# Side-chain replacements in a minibinder against PhoU

The surface that the binder covered on PhoU, a phosphate-specific transport system accessory protein from Deinococcales, was almost entirely helical. A small nonpolar patch of valine and leucine lay among serine, threonine and histidine side chains, with charged groups, many of them acidic, toward the edges. All structures and binding outcomes described here came from computation, and none was measured.

Target sequence: MREVFDSAIHDISVDFLRMQSLTLEQISKIRSALASGSLLGLHRKIKILDLEVDRIEIELESACLNAIARHQPMAKDLRFFLLILKSLTDLERVGDYAVHIAADLEDLSGDLKPSARGDVLPMLGRLADMLERMSYAYTEQDLAAAETVREMDDDIDSLYEQLQRSSLTRILEDPRSLSSSLKINRMARSLERLGDHIVNIAKRIGYWETGQR

Starting binder, 67 residues: SIAREVRRAARDFLEEMERRGIPVSPKMRRVAEDFMRVTDGEDPGRVLSDLFVIRLAGRMYIRRAEE

Co-folded model of the target and the binder:
Amino acid sequence: MREVFDSAIHDISVDFLRMQSLTLEQISKIRSALASGSLLGLHRKIKILDLEVDRIEIELESACLNAIARHQPMAKDLRFFLLILKSLTDLERVGDYAVHIAADLEDLSGDLKPSARGDVLPMLGRLADMLERMSYAYTEQDLAAAETVREMDDDIDSLYEQLQRSSLTRILEDPRSLSSSLKINRMARSLERLGDHIVNIAKRIGYWETGQR
Amino acid sequence: SIAREVRRAARDFLEEMERRGIPVSPKMRRVAEDFMRVTDGEDPGRVLSDLFVIRLAGRMYIRRAEE
């Protein structure tokens, strides 16, 4: 009875953590590949991880619906399932953005100037830190850690603005860089939106703990 | 090595849950058993991810039991 419900909660909790860990692995692999300049095959490597993210999403949705139907959870336990169910879309989007960023980097590889790499690497590093902090907040039900994720996202906004200024400088110095600079800006917007999804999950951790929006 | 840390963490997880009397689902037992077979020849990013998962899973199990 309670043991069966607790077992379901544990399995769902760990699967959600595994889904988060896969997205962190995606970002970390992209970051490492960009830092080393070894971009060949990156898109495929990130896509393979994303297929696992997608598989866990389907299994978690089914597991949550089944647990709700069987046990009719209330209060904080119900808010836990709502956290999971609403956050599945956010993690799926993180995975999708990771695949697109990997594809763009691989496509740009020979055209990626050192200054552009210098703009993108800090954004990837911050996103990895945000995912780790969000996972910590989730595991510990730590409201302060969850708020820190929002503060880290402000840093992403600042890094994005720096990248936009750098892109203008590159275009002014060499107008032939217009096409590659526009592609880099589109990729940077995807990085910024990826951060927004992490923040959404962090905000829901607060609701799970307190019942307050 | 990090792989050795993963194998130790997985063993410690199962031993800690047994010592505390906290039931471990068949699914999570298989996950921990898979982690006990992780080697140094595997991708470093995956090995770090596995360490991340097993350590945090242990904390979630203990926290739920304390509630």
């Amino acid at each position: 009875m309670r043991e069966v419900f607790d077992s379901a909660i544990h399995d769902i909790s760990v699967d959600f953590l595994r889904m988060q860990s896969l997205t962190l692995e995606q970002i970390s692999k992209i970051r490492s590949a960009l830092a080393s300049g070894s971009l060949l095959g990156l898109h495929r490597k990130i896509k393979i991880l994303d297929l696992e993210v997608d598989r866990i999403e389907i299994e978690l949705e089914s597991a949550c619906l089944n647990a709700i139907a069987r046990h009719q959870p209330m209060a904080k336990d119900l808010r836990f399932f709502l956290l999971i169910l609403k956050s599945l879309t956010d993690l799926e989007r993180v995975g999708d953005y990771a695949v697109h960023i990997a594809a763009d980097l691989e496509d740009l590889s020979g055209d990626l100037k050192p200054s552009a790499r210098g703009d993108v690497l800090p954004m990837l590093g911050r996103l990895a830190d945000m995912l780790e902090r969000m996972s910590y907040a989730y595991t510990e039900q730590d409201l302060a850690a969850a708020e820190t994720v929002r503060e880290m996202d402000d840093d992403i906004d600042s890094l994005y603005e720096q990248l936009q200024r750098s892109s203008l400088t590159r275009i002014l110095e060499d107008p032939r860089s217009l096409s590659s600079s526009l592609k880099i800006n589109r990729m940077a917007r995807s990085l910024e939106r990826l951060g927004d999804h992490i923040v959404n999950i962090a905000k829901r951790i607060g609701y799970w703990e307190t019942g307050q929006r | 090595s990090i792989a050795r840390e993963v194998r130790r963490a997985a063993r410690d997880f199962l031993e800690e849950m047994e010592r505390r009397g906290i039931p471990v689902s068949p699914k999570m037992r298989r996950v921990a058993e898979d982690f006990m077979r992780v080697t140094d020849g595997e991708d470093p990013g995956r090995v770090l991810s596995d360490l991340f998962v097993i350590r945090l899973a242990g904390r979630m199990y203990i926290r739920r039991a304390e509630e």

The binder's third helix supplied most of the starting interface, with Leu56 and Met60 over the nonpolar patch and Arg59 and Arg64 paired with target carboxylates. Its second helix and nearby loops added further contacts. Each step made a replacement in the baseline, meaning the best design up to that point.

1. Gly45Phe was expected to enhance affinity and became the baseline. The glycine, in the binder's third helix, had only grazed target Glu25 and Lys29, whereas the phenylalanine lay against target Ser28, Lys29 and Ser32. Next to it, binder Arg46 gained a salt bridge to target Glu52. The benefit probably came from covering surface that glycine could not reach, and perhaps from a steadier helix, since glycine is a poor helix former.

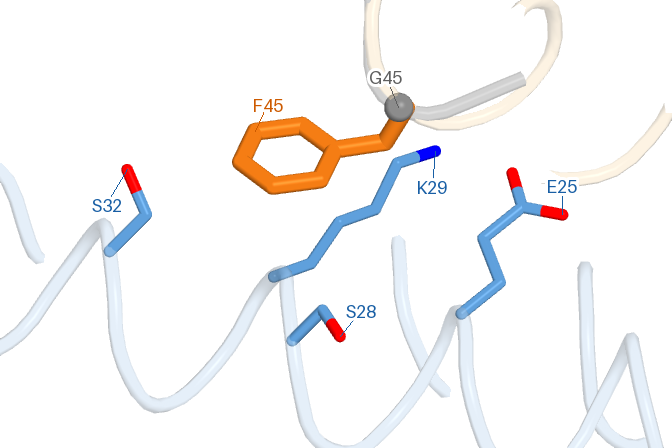
Gly45Phe beside target Glu25, Ser28, Lys29 and Ser32, with the old side chain in gray, the new one in orange and target residues in blue. Here and below, any dashes link polar atoms that lie close in one sampled model; the text follows the consensus of the predictions, so the two can differ.

2. Arg46Lys left the expected affinity about the same, and the baseline kept arginine. That third-helix arginine had rested against target Glu25 and formed salt bridges with it and Glu52. Lysine merely brushed Glu25, while binder Lys27 came near the like charge of target Arg18. Because losing the bridges cost so little, a positive charge near these glutamates may have mattered more than an exact pairing.

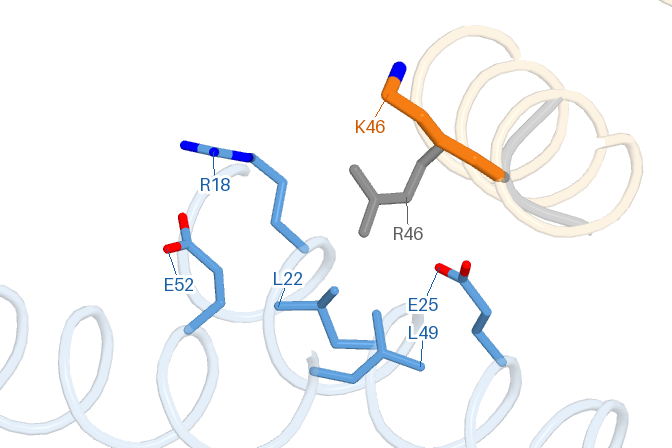
Arg46Lys with target Arg18, Leu22, Glu25, Leu49 and Glu52.

3. Tyr61Gln was expected to reduce affinity greatly and was dropped. The tyrosine, late in the third helix, had leaned against target His10. With glutamine, the binder could not be placed reliably on the target, so there were no new contacts to interpret. An aromatic ring offers histidine a broad, rigid face, which a flexible amide presumably could not supply.

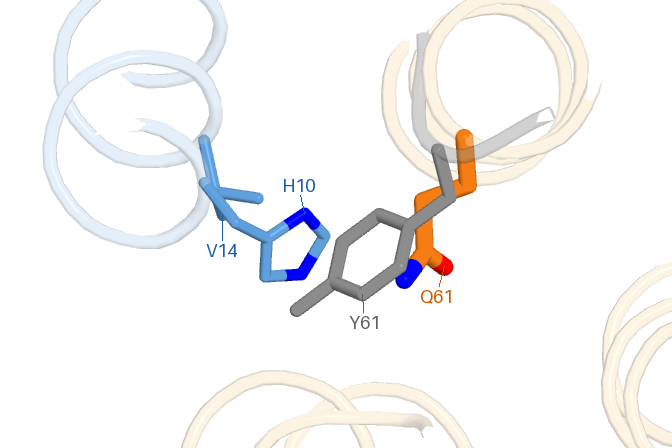
Tyr61Gln with target His10 and Val14.

4. With Leu56Trp, expected affinity fell sharply, and leucine stayed. From the middle of the third helix it had fitted against target Leu17 and Thr139, but the tryptophan variant gave no dependable bound arrangement. The likeliest reading was that the indole was too bulky for a site where binder and target already lay close together.

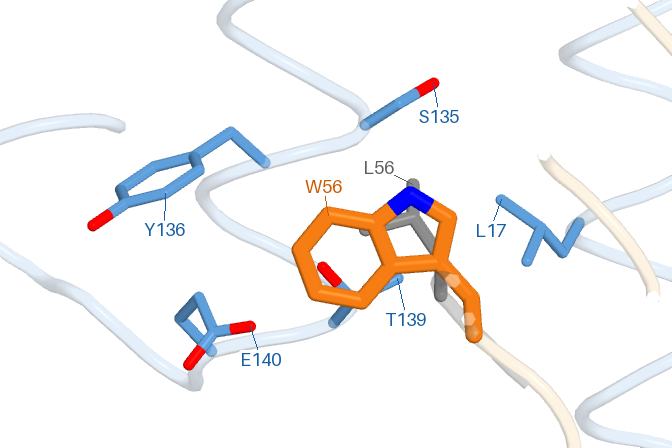
Leu56Trp among target Leu17, Ser135, Tyr136, Thr139 and Glu140.

5. Leu48Gln was expected to enhance affinity and joined Phe45 in the baseline. Neither leucine nor glutamine at this third-helix position made a persistent contact with PhoU, so the contacts did not explain the gain. A polar side chain may have suited the binder's own surface or fold better, but that remained a guess.

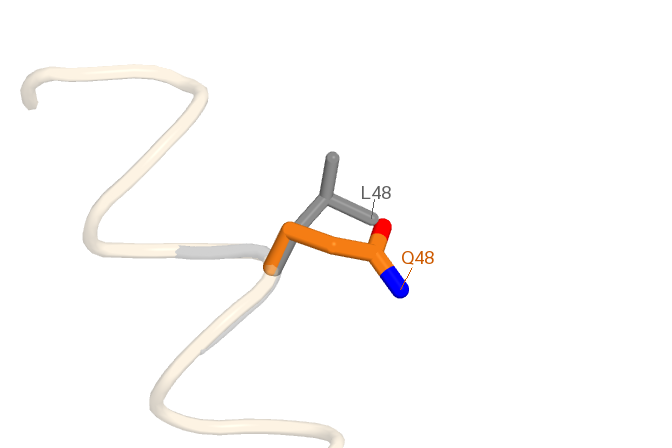
Leu48Gln, with no target residue near enough to be drawn.

6. Met60Ile enhanced the expected affinity and was carried forward with Phe45 and Gln48. Methionine had spread from the third helix across target Ser13, Val14, Leu17, Tyr138 and Thr139, of which isoleucine retained Ser13, Leu17 and Thr139. Binder Ala57 now met target Val14 and binder Arg59 met target Thr139, while binder Pro23 left target Glu3. The shorter, less flexible side chain may have let the helix settle more snugly, even though it touched less of the target itself.

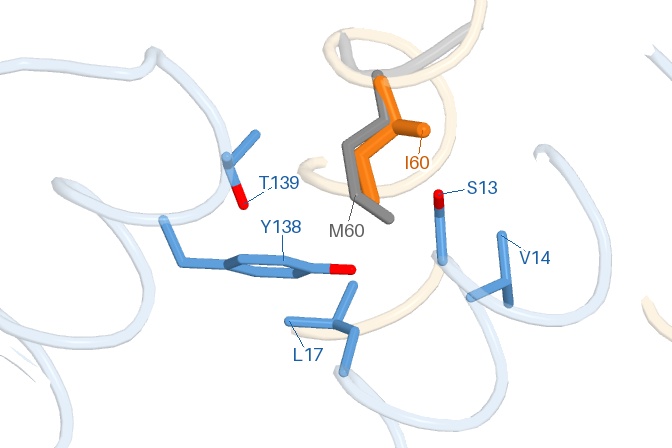
Met60Ile with target Ser13, Val14, Leu17, Tyr138 and Thr139.

7. Arg46Val was expected to reduce affinity and was not kept. Valine scarcely reached target Glu25, and the arginine's salt bridges to Glu25 and Glu52 disappeared. Binder Phe45 picked up contact with Glu25, but binder Ser49 lost its backbone hydrogen bond to target Ser21, and binder Phe52 parted from target Glu132. Lysine had also given up the bridges, without penalty, so the more plausible causes were valine's lack of charge and its short, branched shape.

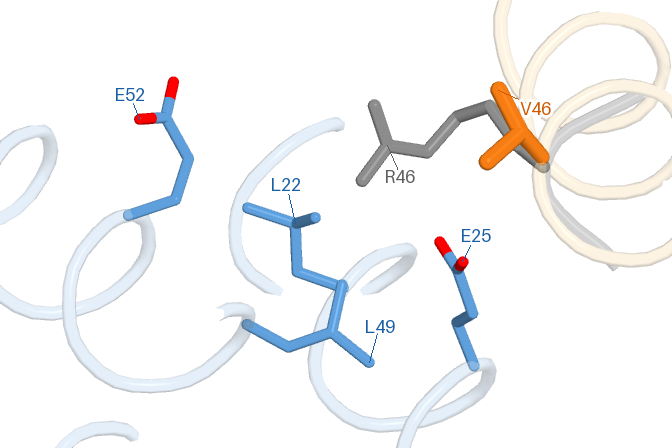
Arg46Val with target Leu22, Glu25, Leu49 and Glu52.

8. For Phe45Glu, no appreciable change in affinity was expected, so phenylalanine remained. Glutamate still lay against target Ser28 and Lys29, formed a salt bridge with that lysine and hydrogen-bonded to target Ser32. Elsewhere, binder Phe52 lost contact with target Ser21, and binder Glu67 lost a salt bridge to target Lys76. This polar stretch of PhoU seemed to accept either an aromatic cover or a complementary charge.

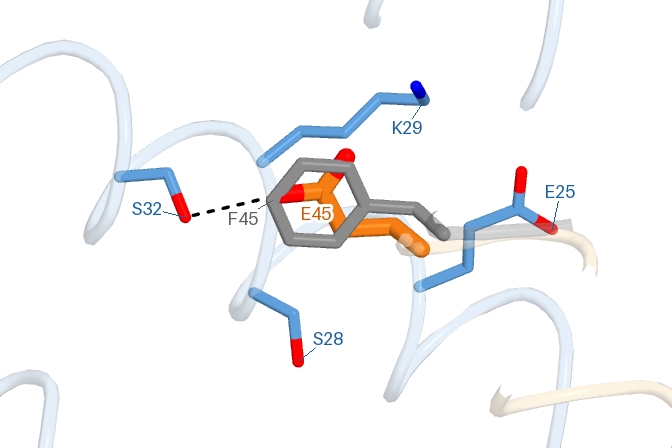
Phe45Glu beside target Glu25, Ser28, Lys29 and Ser32.

9. A large reduction in affinity was expected from Ser25His, which was discarded. The serine, in the loop before the binder's second helix, had hydrogen-bonded to target Asp11. Histidine pressed against target Ser7 and Asp11 without making that bond. The backbone hydrogen bond between binder Ser49 and target Ser21 also went, as did the bridge from binder Glu67 to target Lys76. The ring may have both removed a well-placed hydroxyl and nudged the binder out of position.

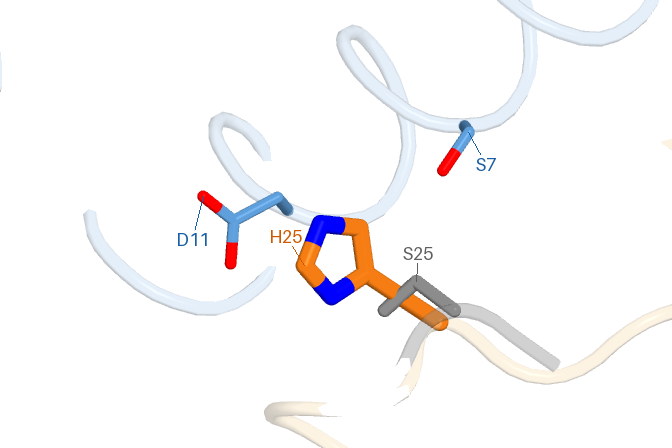
Ser25His with target Ser7 and Asp11.

10. Arg46Tyr was expected to reduce affinity severely, and arginine again stayed. Tyrosine lay against target Leu22 instead of pairing with Glu25 and Glu52. Nearby, binder Asp43 moved away from target Glu25 and lost its bridge to Lys29, and binder Phe45 left target Ser28. New contacts, including a salt bridge from binder Asp50 to target Arg18, did not compensate. Taken with lysine and valine, this suggested that losing the positive charge was costly and that a bulky ring added to the cost by rearranging its neighbors.

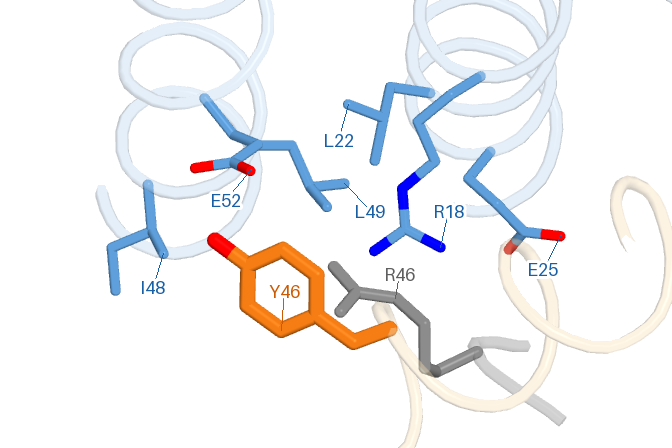
Arg46Tyr among target Arg18, Leu22, Glu25, Ile48, Leu49 and Glu52.

11. Expected affinity was reduced by Arg64Phe, so the baseline stood. Near the end of the third helix, arginine had lain along target Ile9 and His10 while forming salt bridges with target Asp6 and Asp77. Phenylalanine preserved the contacts with Ile9 and His10 but had no charge to offer the aspartates. That pointed to the guanidinium group as a useful part of this side chain.

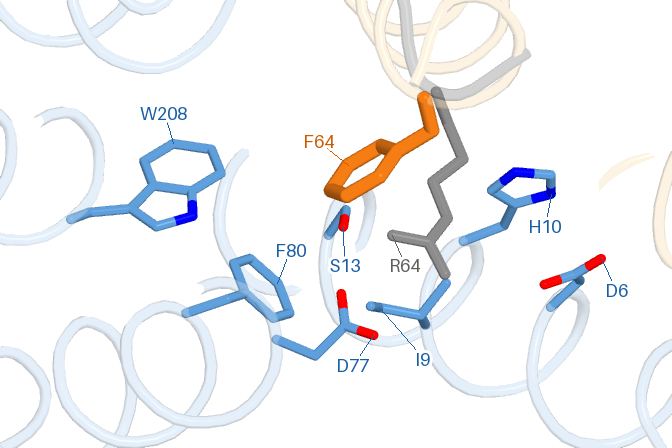
Arg64Phe with target Asp6, Ile9, His10, Ser13, Asp77, Phe80 and Trp208.

12. Tyr61Asn brought a steep drop in expected affinity and was set aside. Asparagine still touched target His10, as tyrosine had, but binder Ile60 lost contact with target Leu17. Simply reaching the histidine was apparently not enough. Since glutamine had also fared badly here, the size and flat face of the ring probably mattered, perhaps also in supporting the adjacent nonpolar contacts.

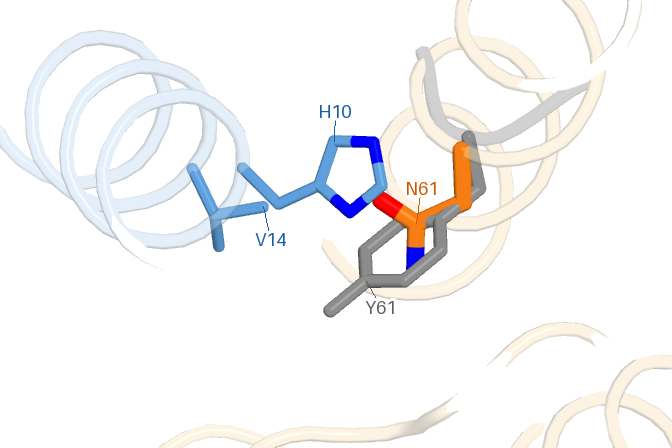
Tyr61Asn with target His10 and Val14.

13. Ala57Leu was expected to reduce affinity greatly, and alanine was retained. Both side chains reached from the third helix to target Val14. With leucine, binder Met28, Ser49 and Ile60 gained contacts with target Asp11, Glu25 and Val14, respectively. However, Ser49 lost its backbone hydrogen bond to target Ser21, and binder Arg59 left target Thr139. Leucine may have acted as a wedge in a gap sized for a methyl group, creating contacts at the expense of the overall fit.

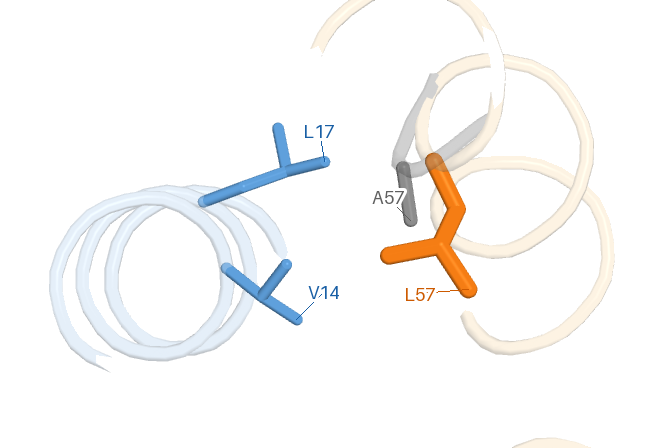
Ala57Leu beside target Val14 and Leu17.

14. After Asp43Gln, affinity was expected to be much lower, and the replacement was rejected. The aspartate, in the loop leading into the third helix, had formed a salt bridge with target Lys29 while sitting near the like charge of target Glu25. A neutral amide would remove both the attraction and the repulsion, but the variant yielded no trustworthy complex to inspect. The bridge may have outweighed the repulsion, or aspartate may have helped to cap the start of the helix.

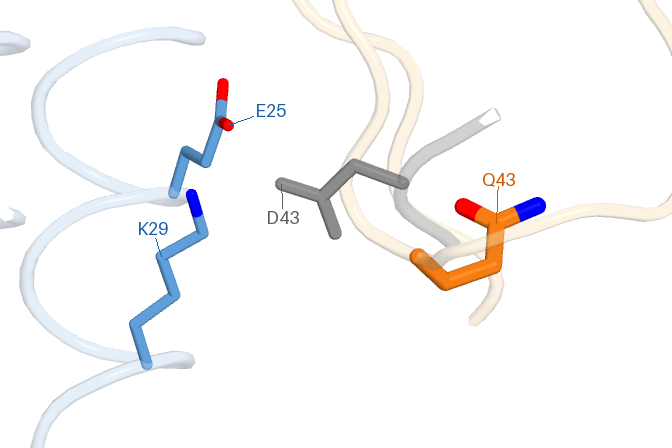
Asp43Gln, with the variant laid onto the earlier design's pose, beside target Glu25 and Lys29.

15. Glu67Thr made essentially no difference to expected affinity, and the baseline kept glutamate. As the binder's last residue, it had formed a salt bridge with target Lys76 and a hydrogen bond with target Gln141, whereas threonine held no lasting contact. Polar interactions at a chain end often add little, because they compete with water and restrain a mobile residue, and that may have applied here.

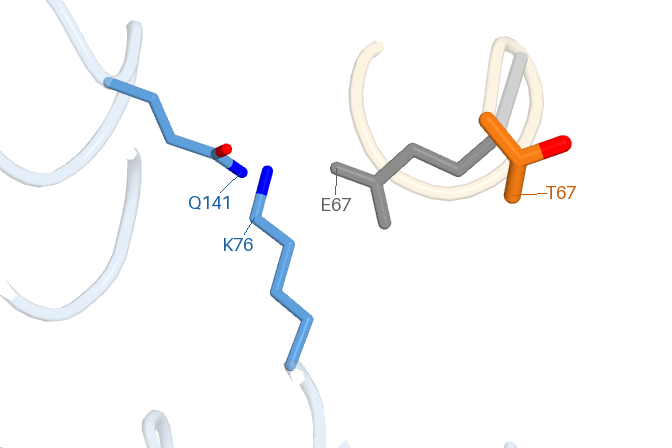
Glu67Thr with target Lys76 and Gln141.

16. Arg59Phe was expected to reduce affinity and was not adopted. This third-helix arginine had rested against target Thr139 and Glu140 and formed a salt bridge with the glutamate. Phenylalanine kept only an uncharged contact with Glu140. Binder Arg63 also lost its packing against that residue, and binder Ile60 took over from Ala57 at target Val14. As at binder position 64, a ring seemed a poor substitute for a cation facing a carboxylate.

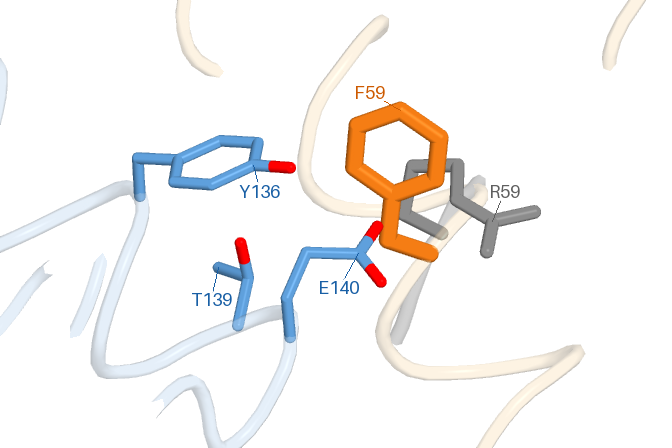
Arg59Phe beside target Tyr136, Thr139 and Glu140.

17. Ser25Gln reduced the expected affinity, leaving the baseline unchanged. Glutamine stretched over target Ser7, His10 and Asp11 but did not reproduce serine's hydrogen bond to Asp11. Binder Lys27 drew away from that aspartate, and the backbone hydrogen bond between binder Ser49 and target Ser21 was again lost. The penalty was smaller than with histidine, possibly because glutamine is more flexible, but both results suggested a site suited to a small hydrogen-bond donor.

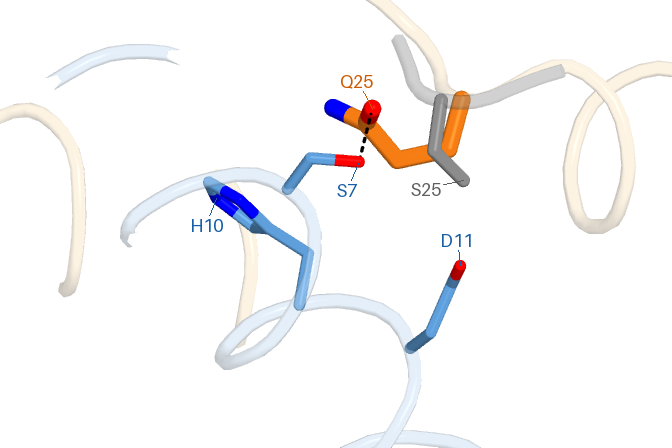
Ser25Gln with target Ser7, His10 and Asp11.

The best design overall was the baseline established in step 6, Gly45Phe/Leu48Gln/Met60Ile. Together, these replacements were expected to enhance affinity greatly over the starting binder, and the interface was predicted with confidence.

Final binder: SIAREVRRAARDFLEEMERRGIPVSPKMRRVAEDFMRVTDGEDPFRVQSDLFVIRLAGRIYIRRAEE

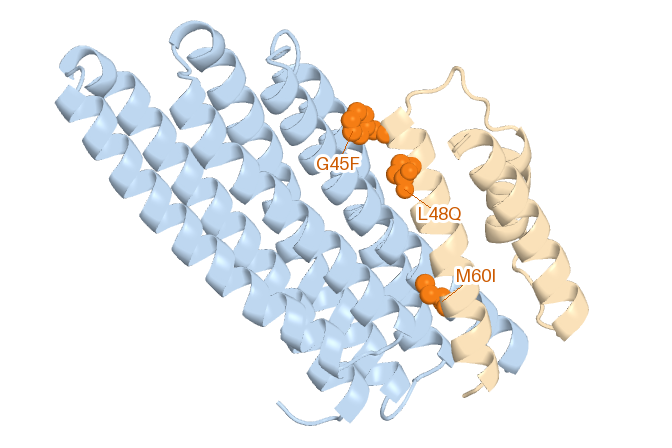
The whole final complex, with PhoU in pale blue, the binder in pale orange and the side chains of Gly45Phe/Leu48Gln/Met60Ile as orange spheres.

The predictions favored a binder helix fitted closely over target Val14, Leu17 and Thr139, using nonpolar side chains of modest size: leucine at binder position 56, alanine at 57 and isoleucine at 60. Beside them, aromatic Tyr61 against target His10 was strongly preferred to either amide. Binder position 45 did better with phenylalanine than glycine, and glutamate served about equally well across target Ser28, Lys29 and Ser32. Glutamine was favored at binder position 48 despite making no lasting contact.

Around that center, the predictions favored complementary polar groups. These were a positive charge at binder position 46 near target Glu25 and Glu52, arginine at 59 for target Glu140, arginine at 64 for target Asp6 and Asp77, aspartate at 43 for target Lys29, and serine at 25 for target Asp11. The binder's terminal glutamate appeared dispensable. The changes to avoid in the binder were added bulk at 25, 56 or 57, loss of the ring at 61, and uncharged replacements at 43, 46, 59 or 64, even where they created new contacts.